Designing a minibinder against a GGDEF domain

A phenylalanine on one of the target's helices is the most distinctive residue of this site. Isoleucines, leucines and a glycine join it in a hydrophobic patch, with charged and polar residues around the edge. The target was a GGDEF domain-containing protein from Campylobacterales, possibly just one domain of it, and the binder was a helical protein of 84 residues. All structures and binding outcomes here were computed, and none was checked by experiment.

Target sequence: MATEFFPLESLHALIAHHIALIDRFDPYASQEFSLLFLKLDNFDNMELKKSIQIIFRDSDIIFNYGDNYIILLPKTDWNGAFELLSGLQEFLDQKLQDSIVTYPDDGESADELLANFKKVVKKSYGIDLKI

Starting binder sequence: QNEDESEERRFIFKLFRFAAATIRYNRDDGHHDEEHDRELAEQLKELAWQRYKKYRKNRGQHGDVISKEEFRARFFSFFRRLFQ

Here is the predicted structure of the unmutated complex.
Amino acid sequence: MATEFFPLESLHALIAHHIALIDRFDPYASQEFSLLFLKLDNFDNMELKKSIQIIFRDSDIIFNYGDNYIILLPKTDWNGAFELLSGLQEFLDQKLQDSIVTYPDDGESADELLANFKKVVKKSYGIDLKI
Amino acid sequence: QNEDESEERRFIFKLFRFAAATIRYNRDDGHHDEEHDRELAEQLKELAWQRYKKYRKNRGQHGDVISKEEFRARFFSFFRRLFQ
Repeated sequence: MATEFFPLESLHALIAHHIALIDRFDPYASQEFSLLFLKLDNFDNMELKKSIQIIFRDSDIIFNYGDNYIILLPKTDWNGAFELLSGLQEFLDQKLQDSIVTYPDDGESADELLANFKKVVKKSYGIDLKI
Repeated sequence: QNEDESEERRFIFKLFRFAAATIRYNRDDGHHDEEHDRELAEQLKELAWQRYKKYRKNRGQHGDVISKEEFRARFFSFFRRLFQ
């Protein structure tokens, strides 16, 4: 259960710090993590917040982006993030776009990863993320 | 009508499978005990019930309505078999 919601202002710093920790503690096996954008239009915001807190892990990092969410998934590759998103789509009975980027394939720095994340979200939802 | 009942049963199993997948996903943190799993399962059971109620409302009611108590019993039976 994810208990912490973080301000958007901390997104870049937390990504950069997570990469630094991977470099220090897992230098032999390049550990992956994913970012996803979660947009749910047809739900009560409180019901949605409770659902997200129950479903996501304690180690997952949830950022508010208006009424939507950006979520960092430690130790989760693209396929793992896709499977989670696919399950959420079925459970919530709502179409969700595949707005996923994965370290390091989609960027080896916070700046590069976030630049690609913006591109993916723009393609998927037409949204210009201000991150 | 038989297709509607089959669809409803399939939807309920999807809810239960997602709840099971969520418990496995949360176990990836590696620090959860059985008490935490039971608490999470209880929360997922309630969440699944709310999703089922919305499914019924959006599709209109038909004659065979599952009570909350029966839904929760089916959830428990499903999880007992899966995690024994």

That phenylalanine was the target's Phe91. The binder's first helix lay across it and ran on toward the target loop carrying Arg57 and Asp60, while its second helix covered the target's Ile54. Each candidate was made by mutating the working design, the best binder up to that point, and was compared with it.

The first candidate had valine in place of Phe18, whose ring lay among the target's Ile55, Gly87, Leu88 and Phe91. Predicted binding was greatly reduced, and the starting design stayed. Valine still met Gly87 and Phe91 but fell short of Ile55 and Leu88. Glycine has no side chain and leaves room on a helix surface, which the large ring probably filled far better than valine could.

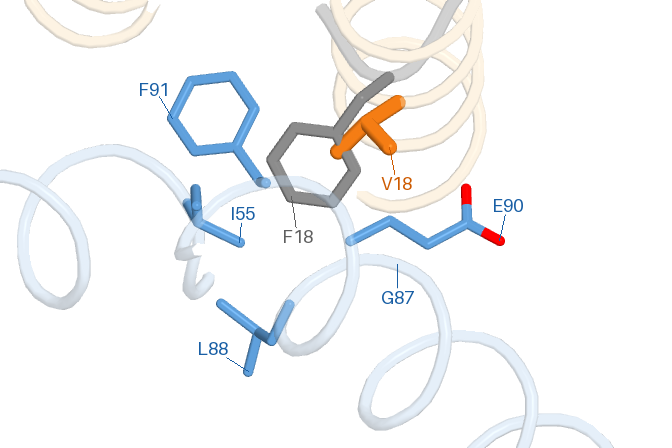
Valine in place of Phe18 near target Ile55, Gly87, Leu88 and Phe91, with the old side chain gray, the new one orange and the target's residues blue. Only one of the repeated predictions is pictured each time, with dashes for its possible hydrogen bonds; a bond that most other predictions lack is treated as absent in the text.

Next came histidine in place of Asn26, which hydrogen-bonded to the backbone of the target's Met1 and Ile55 and rested against its Arg57. This candidate came out ahead in the prediction and became the working design. Histidine bonded to the backbone of Ile54 and Ile55 and touched the side chains of Ile55 and Arg57. Its ring may have suited this boundary between hydrophobic and polar surface by offering both hydrogen bonding and a flat face.

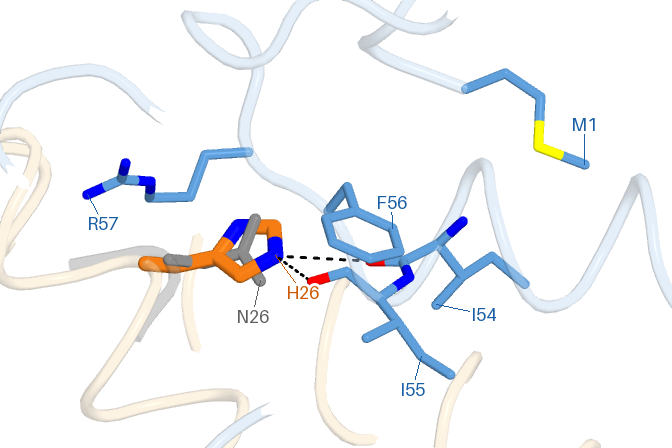
Histidine in place of Asn26, with target Met1, Ile54, Ile55 and Arg57.

Another candidate put leucine in place of Tyr25. The tyrosine touched the target's Phe56, Arg57, Asp60 and Leu84, and hydrogen-bonded to Arg57 and Asp60. The calculation disfavored the mutation, and it was dropped. Leucine kept only a contact with Arg57, and probably lacked both the length and the polar tip needed to engage Asp60.

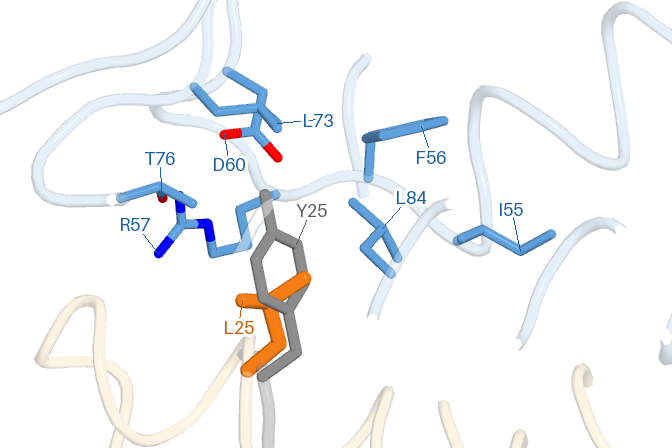
Leucine in place of Tyr25, with target Phe56, Arg57, Asp60 and Leu84.

Isoleucine in place of Tyr25 then altered the same contacts around the target's Asp60. It came out far behind in the prediction. Isoleucine likewise reached only Arg57, and the binder's His26 also lost its bond to the backbone of target Ile54. Branching close to the backbone may have made it a more awkward fit than leucine.

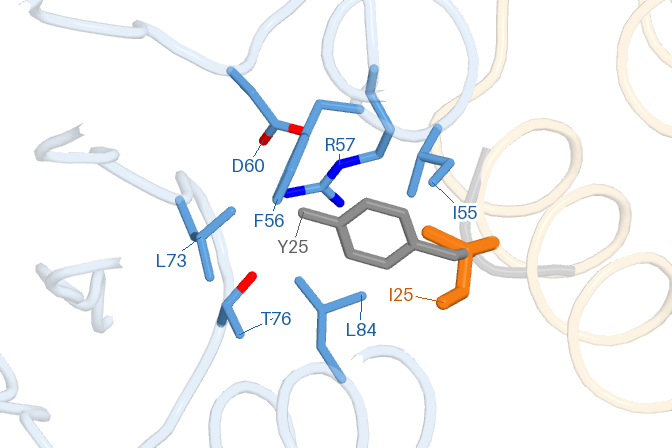
Isoleucine in place of Tyr25, with target Phe56, Arg57, Asp60 and Leu84.

Glutamate in place of Phe13 changed a first-helix residue that had no lasting contact with the target. Predicted binding was essentially unchanged, and phenylalanine stayed. Glutamate found no partner either, which probably explains why so different a side chain mattered so little.

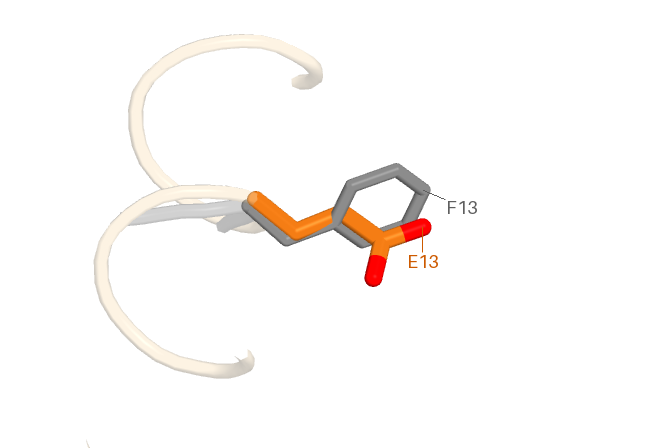
Glutamate in place of Phe13, with no target residue near enough to draw.

The next candidate combined glutamine in place of Leu15, glycine in place of Asp28 and lysine in place of Leu47. Both leucines touched the target's Phe91, Leu47 also met its Ser51 and Ile54, and Asp28 only grazed its Arg57. The calculation strongly disfavored the set, which was discarded. No reliable binding arrangement emerged, so new contacts could not be read. Polar side chains beside Phe91 were a plausible cause, but glycine can also weaken a helix, and the effects could not be separated.

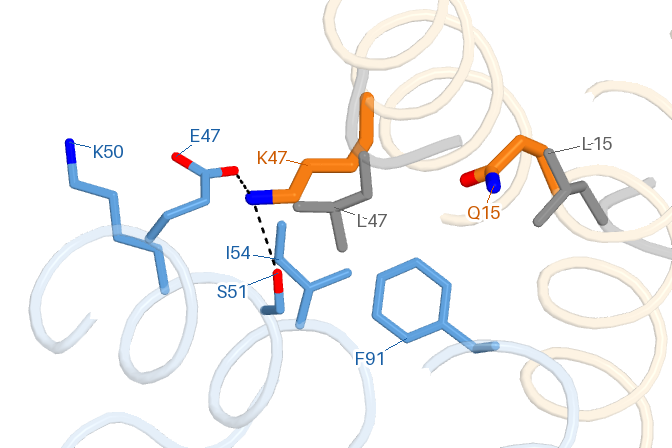
Lysine in place of Leu47 and glutamine in place of Leu15, with target Ser51, Ile54 and Phe91.

Asparagine in place of His26 was then tried with glycine in place of His31 and alanine in place of Leu47. His26 bonded to the target backbone, His31 brushed target Asp58, and Leu47 lay against target Ser51, Ile54 and Phe91. Predicted binding fell sharply, and none was kept. Asparagine resumed its original contacts, glycine made none, and alanine scarcely reached Phe91. Undoing the earlier gain probably contributed, and lost hydrophobic bulk at position 47 may have added to the cost.

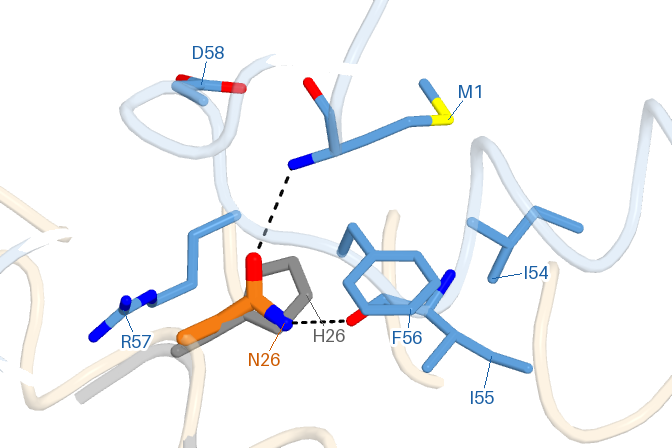
Asparagine in place of His26, with target Met1, Ile54, Ile55 and Arg57.

Leucine in place of His31, glutamate in place of Leu44 and asparagine in place of Gln50 followed together. Of the old residues, only Leu44 had a substantial contact, with the target's Ile54. The candidate came out far behind in the prediction and was set aside. Glutamate hardly met Ile54, the new leucine had no partner, and asparagine just grazed target Glu47. A charge beside a hydrophobic side chain was the likeliest trouble, although it was not tested alone.

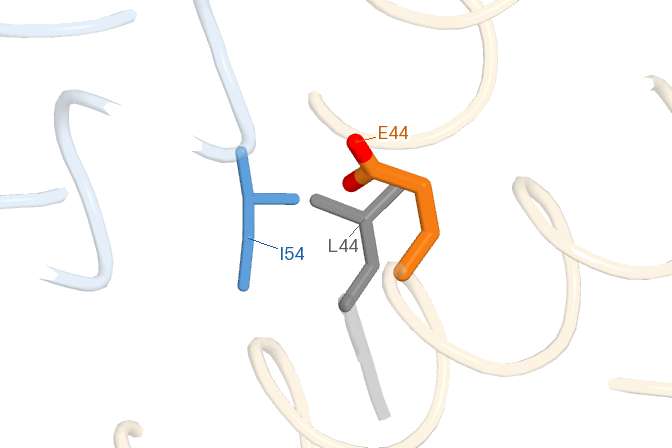
Glutamate in place of Leu44, with target Ile54.

Serine in place of Asp29 shortened a residue that leaned on the target's Arg57 and hydrogen-bonded to its Ser59. Predicted binding was reduced, so aspartate stayed. Serine made only glancing contact with either partner. The loss of the hydrogen bond, and of a negative charge near the arginine, probably accounted for this.

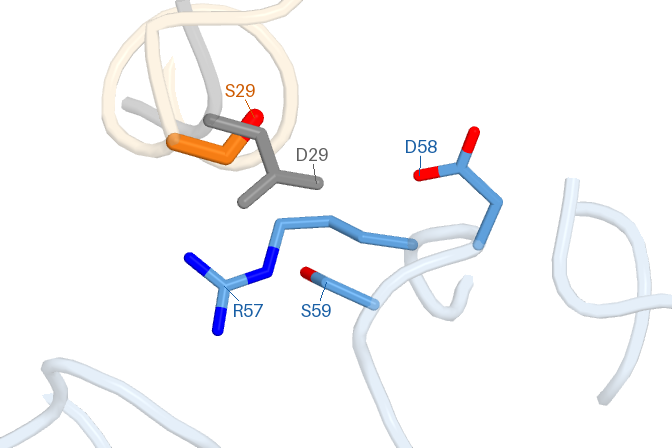
Serine in place of Asp29, with target Arg57, Asp58 and Ser59.

Phenylalanine in place of Leu44 enlarged a side chain resting on the target's Ile54. The calculation disfavored it, and leucine was retained. The ring met target Phe91 and gave up Ile54. Covering Ile54 seemed to be worth more here than further contact with a residue that was already well surrounded.

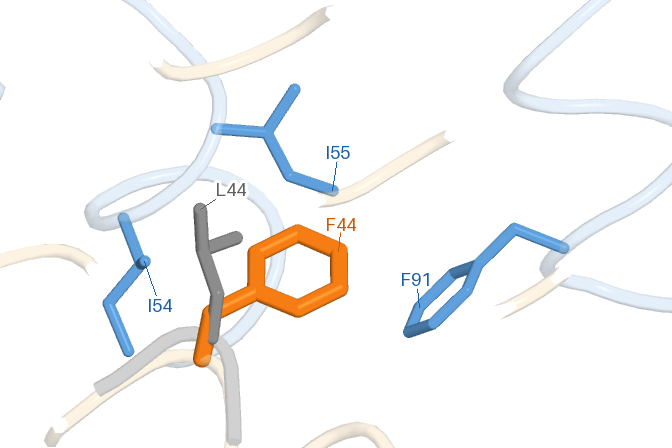
Phenylalanine in place of Leu44, with target Ile54, Ile55 and Phe91.

The following candidate carried glutamate in place of Gln43, phenylalanine in place of Leu47 and leucine in place of Lys54. Gln43 touched the target's Ile54, Leu47 its Ser51, Ile54 and Phe91, and the lysine just reached its Asn42. Predicted binding was much reduced, and the working design stood. Glutamate lay against target Met1 and Ile54, phenylalanine traded Ile54 for Ile55, and the new leucine touched nothing steadily. Crowding by the ring or charge beside hydrophobic residues might have been responsible, but the contacts did not settle it.

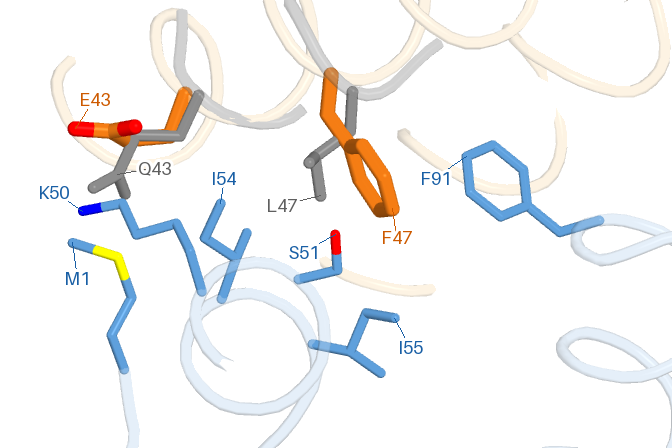
Phenylalanine in place of Leu47 and glutamate in place of Gln43, with target Met1, Ser51, Ile54, Ile55 and Phe91.

Then came phenylalanine in place of Lys14, which formed a salt bridge with the target's Glu90. Predicted binding was improved, and this became the working design. The ring lay over target Gly87, Glu90 and Phe91. The binder's Phe11 also came against Glu90, and its Arg51 shifted from target Leu92 toward Glu90 and Asp93. An exposed salt bridge competes with water and is often worth little, so wider hydrophobic coverage probably outweighed its loss.

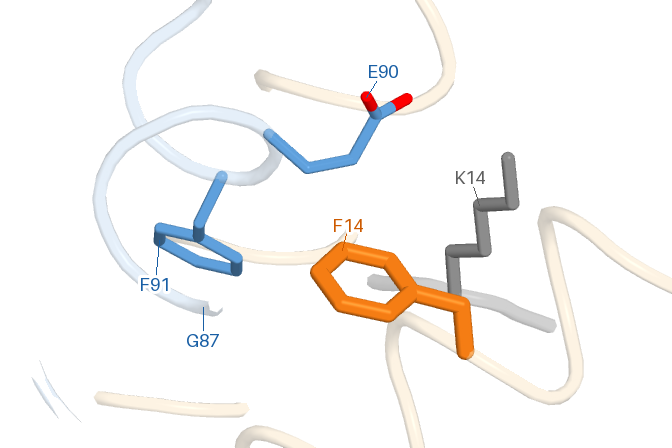
Phenylalanine in place of Lys14, with target Gly87, Glu90 and Phe91.

Valine in place of Thr22 arrived with alanine in place of Glu46 and leucine in place of Phe79. Thr22 touched the target's Ile55, while the other two had no regular contact. The calculation favored this candidate, and all three mutations passed into the working design. Valine kept the Ile55 contact, the other two remained off the interface, and the binder's Phe18 gained target Leu84. Valine resembles threonine with a methyl replacing the hydroxyl, which should suit an isoleucine neighbor, but its share of the gain was not isolated.

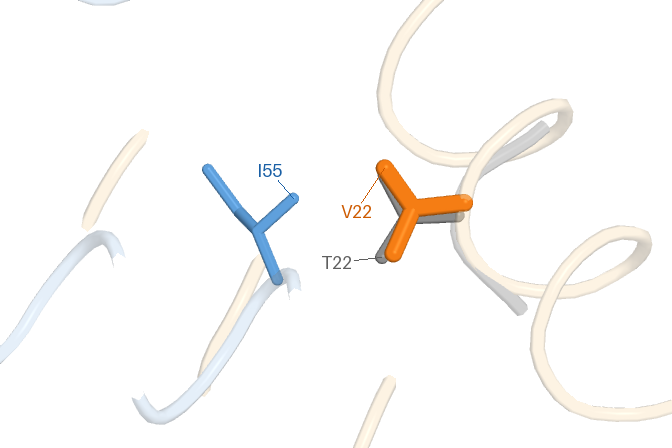
Valine in place of Thr22, with target Ile55.

Arginine in place of Tyr25 returned to the residue that bonded to the target's Arg57 and Asp60 and touched its Phe56 and Leu84. The prediction was about level, and tyrosine stayed. Arginine formed a salt bridge with Asp60 and a hydrogen bond to target Thr76, but brought its positive charge close to Arg57. Unlike leucine and isoleucine, it shared tyrosine's long reach and polar end, which probably let it compensate for the lost ring.

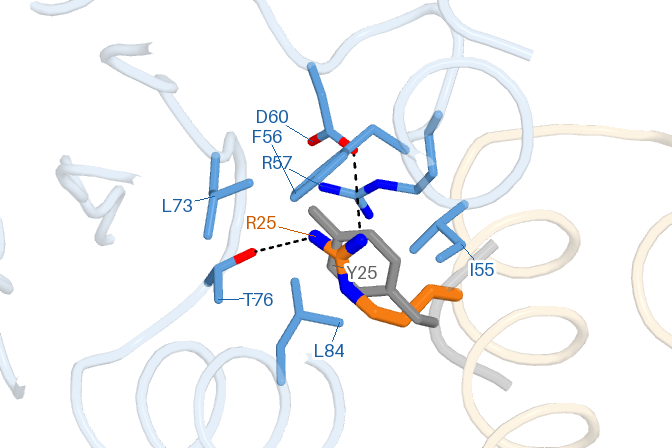
Arginine in place of Tyr25, with target Arg57, Asp60 and Thr76.

Arginine in place of Tyr25 was also combined with glutamate in place of Phe13 and aspartate in place of Arg81. Of the three old residues, only the tyrosine engaged the target, around Asp60. Predicted binding was about the same, and nothing was carried forward. Arginine again paired with Asp60 beside target Arg57, this time touching Leu84 as well. Neither acidic residue met the target, consistent with their having little effect.

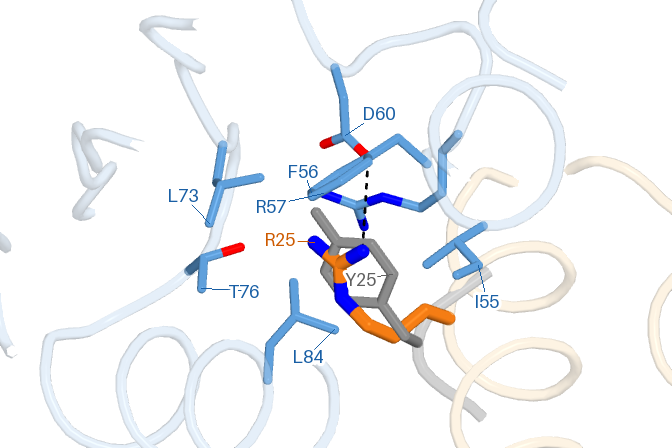
Arginine in place of Tyr25, with target Arg57, Asp60 and Leu84.

Glutamate in place of Asp28 lengthened a side chain that only skimmed the target's Arg57 and Lys75. The candidate came out neither ahead nor behind in the prediction, and aspartate remained. Glutamate did form a salt bridge with Arg57, but at this edge of the site the pairing may only have repaid the cost of restraining a flexible, hydrated side chain.

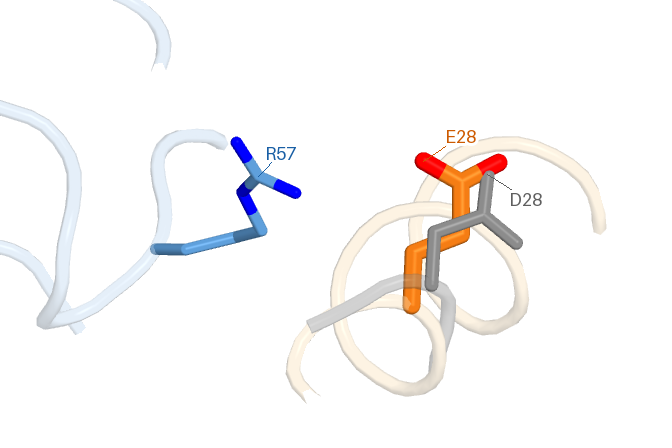
Glutamate in place of Asp28, with target Arg57.

Histidine in place of Arg51 replaced a residue that formed salt bridges with the target's Glu90 and Asp93 and bonded to the backbone of Glu90 and Phe91. Predicted binding was reduced, and arginine was kept. Histidine preserved the bond to Phe91 and touched Phe91 and Leu92, but lost the salt bridges. Being shorter and mostly uncharged, it probably could not serve both the acidic side chains and the backbone.

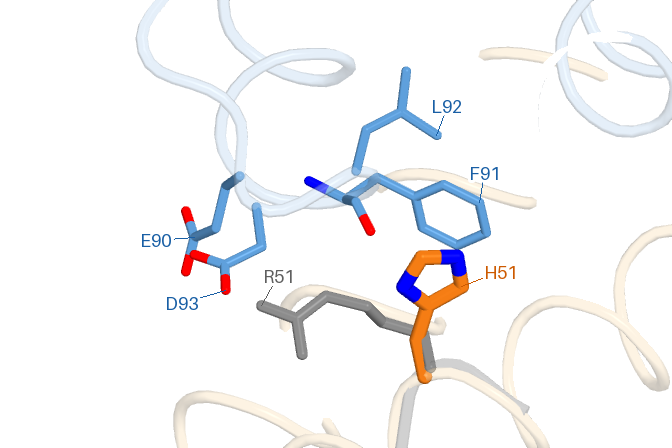
Histidine in place of Arg51, with target Glu90, Phe91, Leu92 and Asp93.

Leucine in place of Ala21 added bulk where the binder had no persistent target contact. The calculation showed no real preference, so alanine stayed. Leucine reached the target's Glu83, but a charged neighbor probably offered a hydrophobic side chain little benefit.

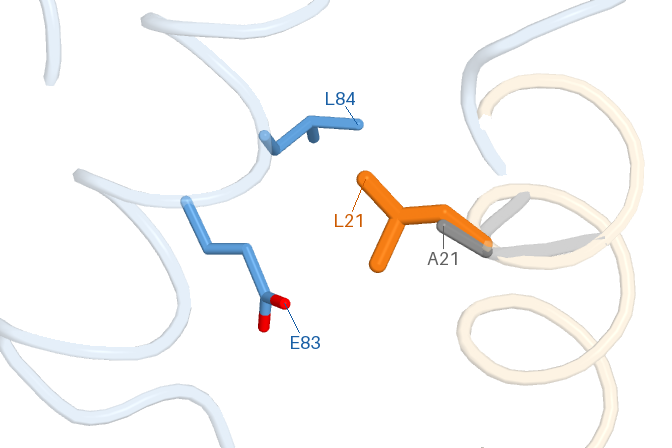
Leucine in place of Ala21, with target Glu83 and Leu84.

Aspartate in place of Gly63 altered a binder loop residue that did not engage the target. Predicted binding was effectively unchanged, and glycine was retained. Aspartate also stayed clear of the target, which likely explained the result.

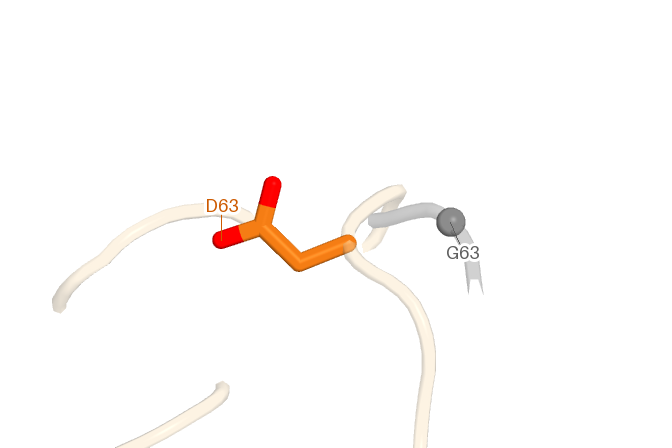
Aspartate in place of Gly63, with no target residue near enough to draw.

The best design overall therefore differed from the start by Phe14, Val22, His26, Ala46 and Leu79. It came out far ahead of the starting binder in the prediction, and its interface was modelled with confidence.

Final binder sequence: QNEDESEERRFIFFLFRFAAAVIRYHRDDGHHDEEHDRELAEQLKALAWQRYKKYRKNRGQHGDVISKEEFRARFFSFLRRLFQ

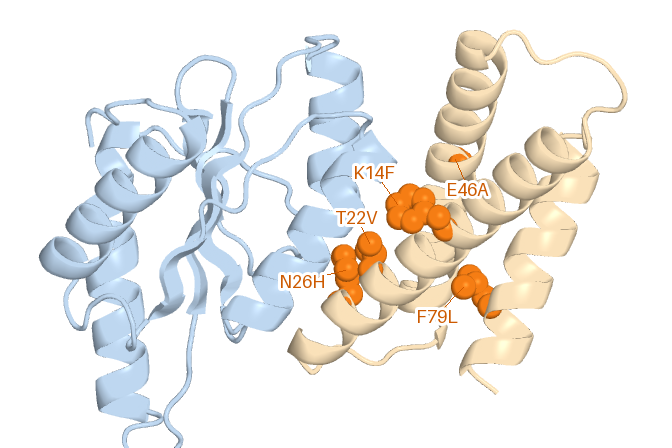
The whole final complex, with the target pale blue, the binder pale orange and the side chains that differ from the start as orange spheres.

For this target, the predictions favored hydrophobic coverage of the central patch. Aromatic rings at binder positions 14 and 18 lay over the target's Gly87 and Phe91, and leucine at 44 covered its Ile54. Leu15, Val22 and Leu47 completed the binder's hydrophobic face, although mutations at those positions were made only in combination.

At the rim, the predictions favored polar side chains with the right reach: tyrosine or arginine at binder position 25 for the target's Asp60, histidine at 26 for the backbone of its Ile54 and Ile55, aspartate at 29 for its Arg57 and Ser59, and arginine at 51 for its Glu90 and Asp93. They disfavored shrinking the ring at 18, putting an aliphatic residue at 25, enlarging 44 to phenylalanine, and shortening 29 or 51. With less certainty, they also argued against replacing Leu47 or putting charge against the hydrophobic patch. An added peripheral contact, even a salt bridge, was not by itself enough to improve predicted binding.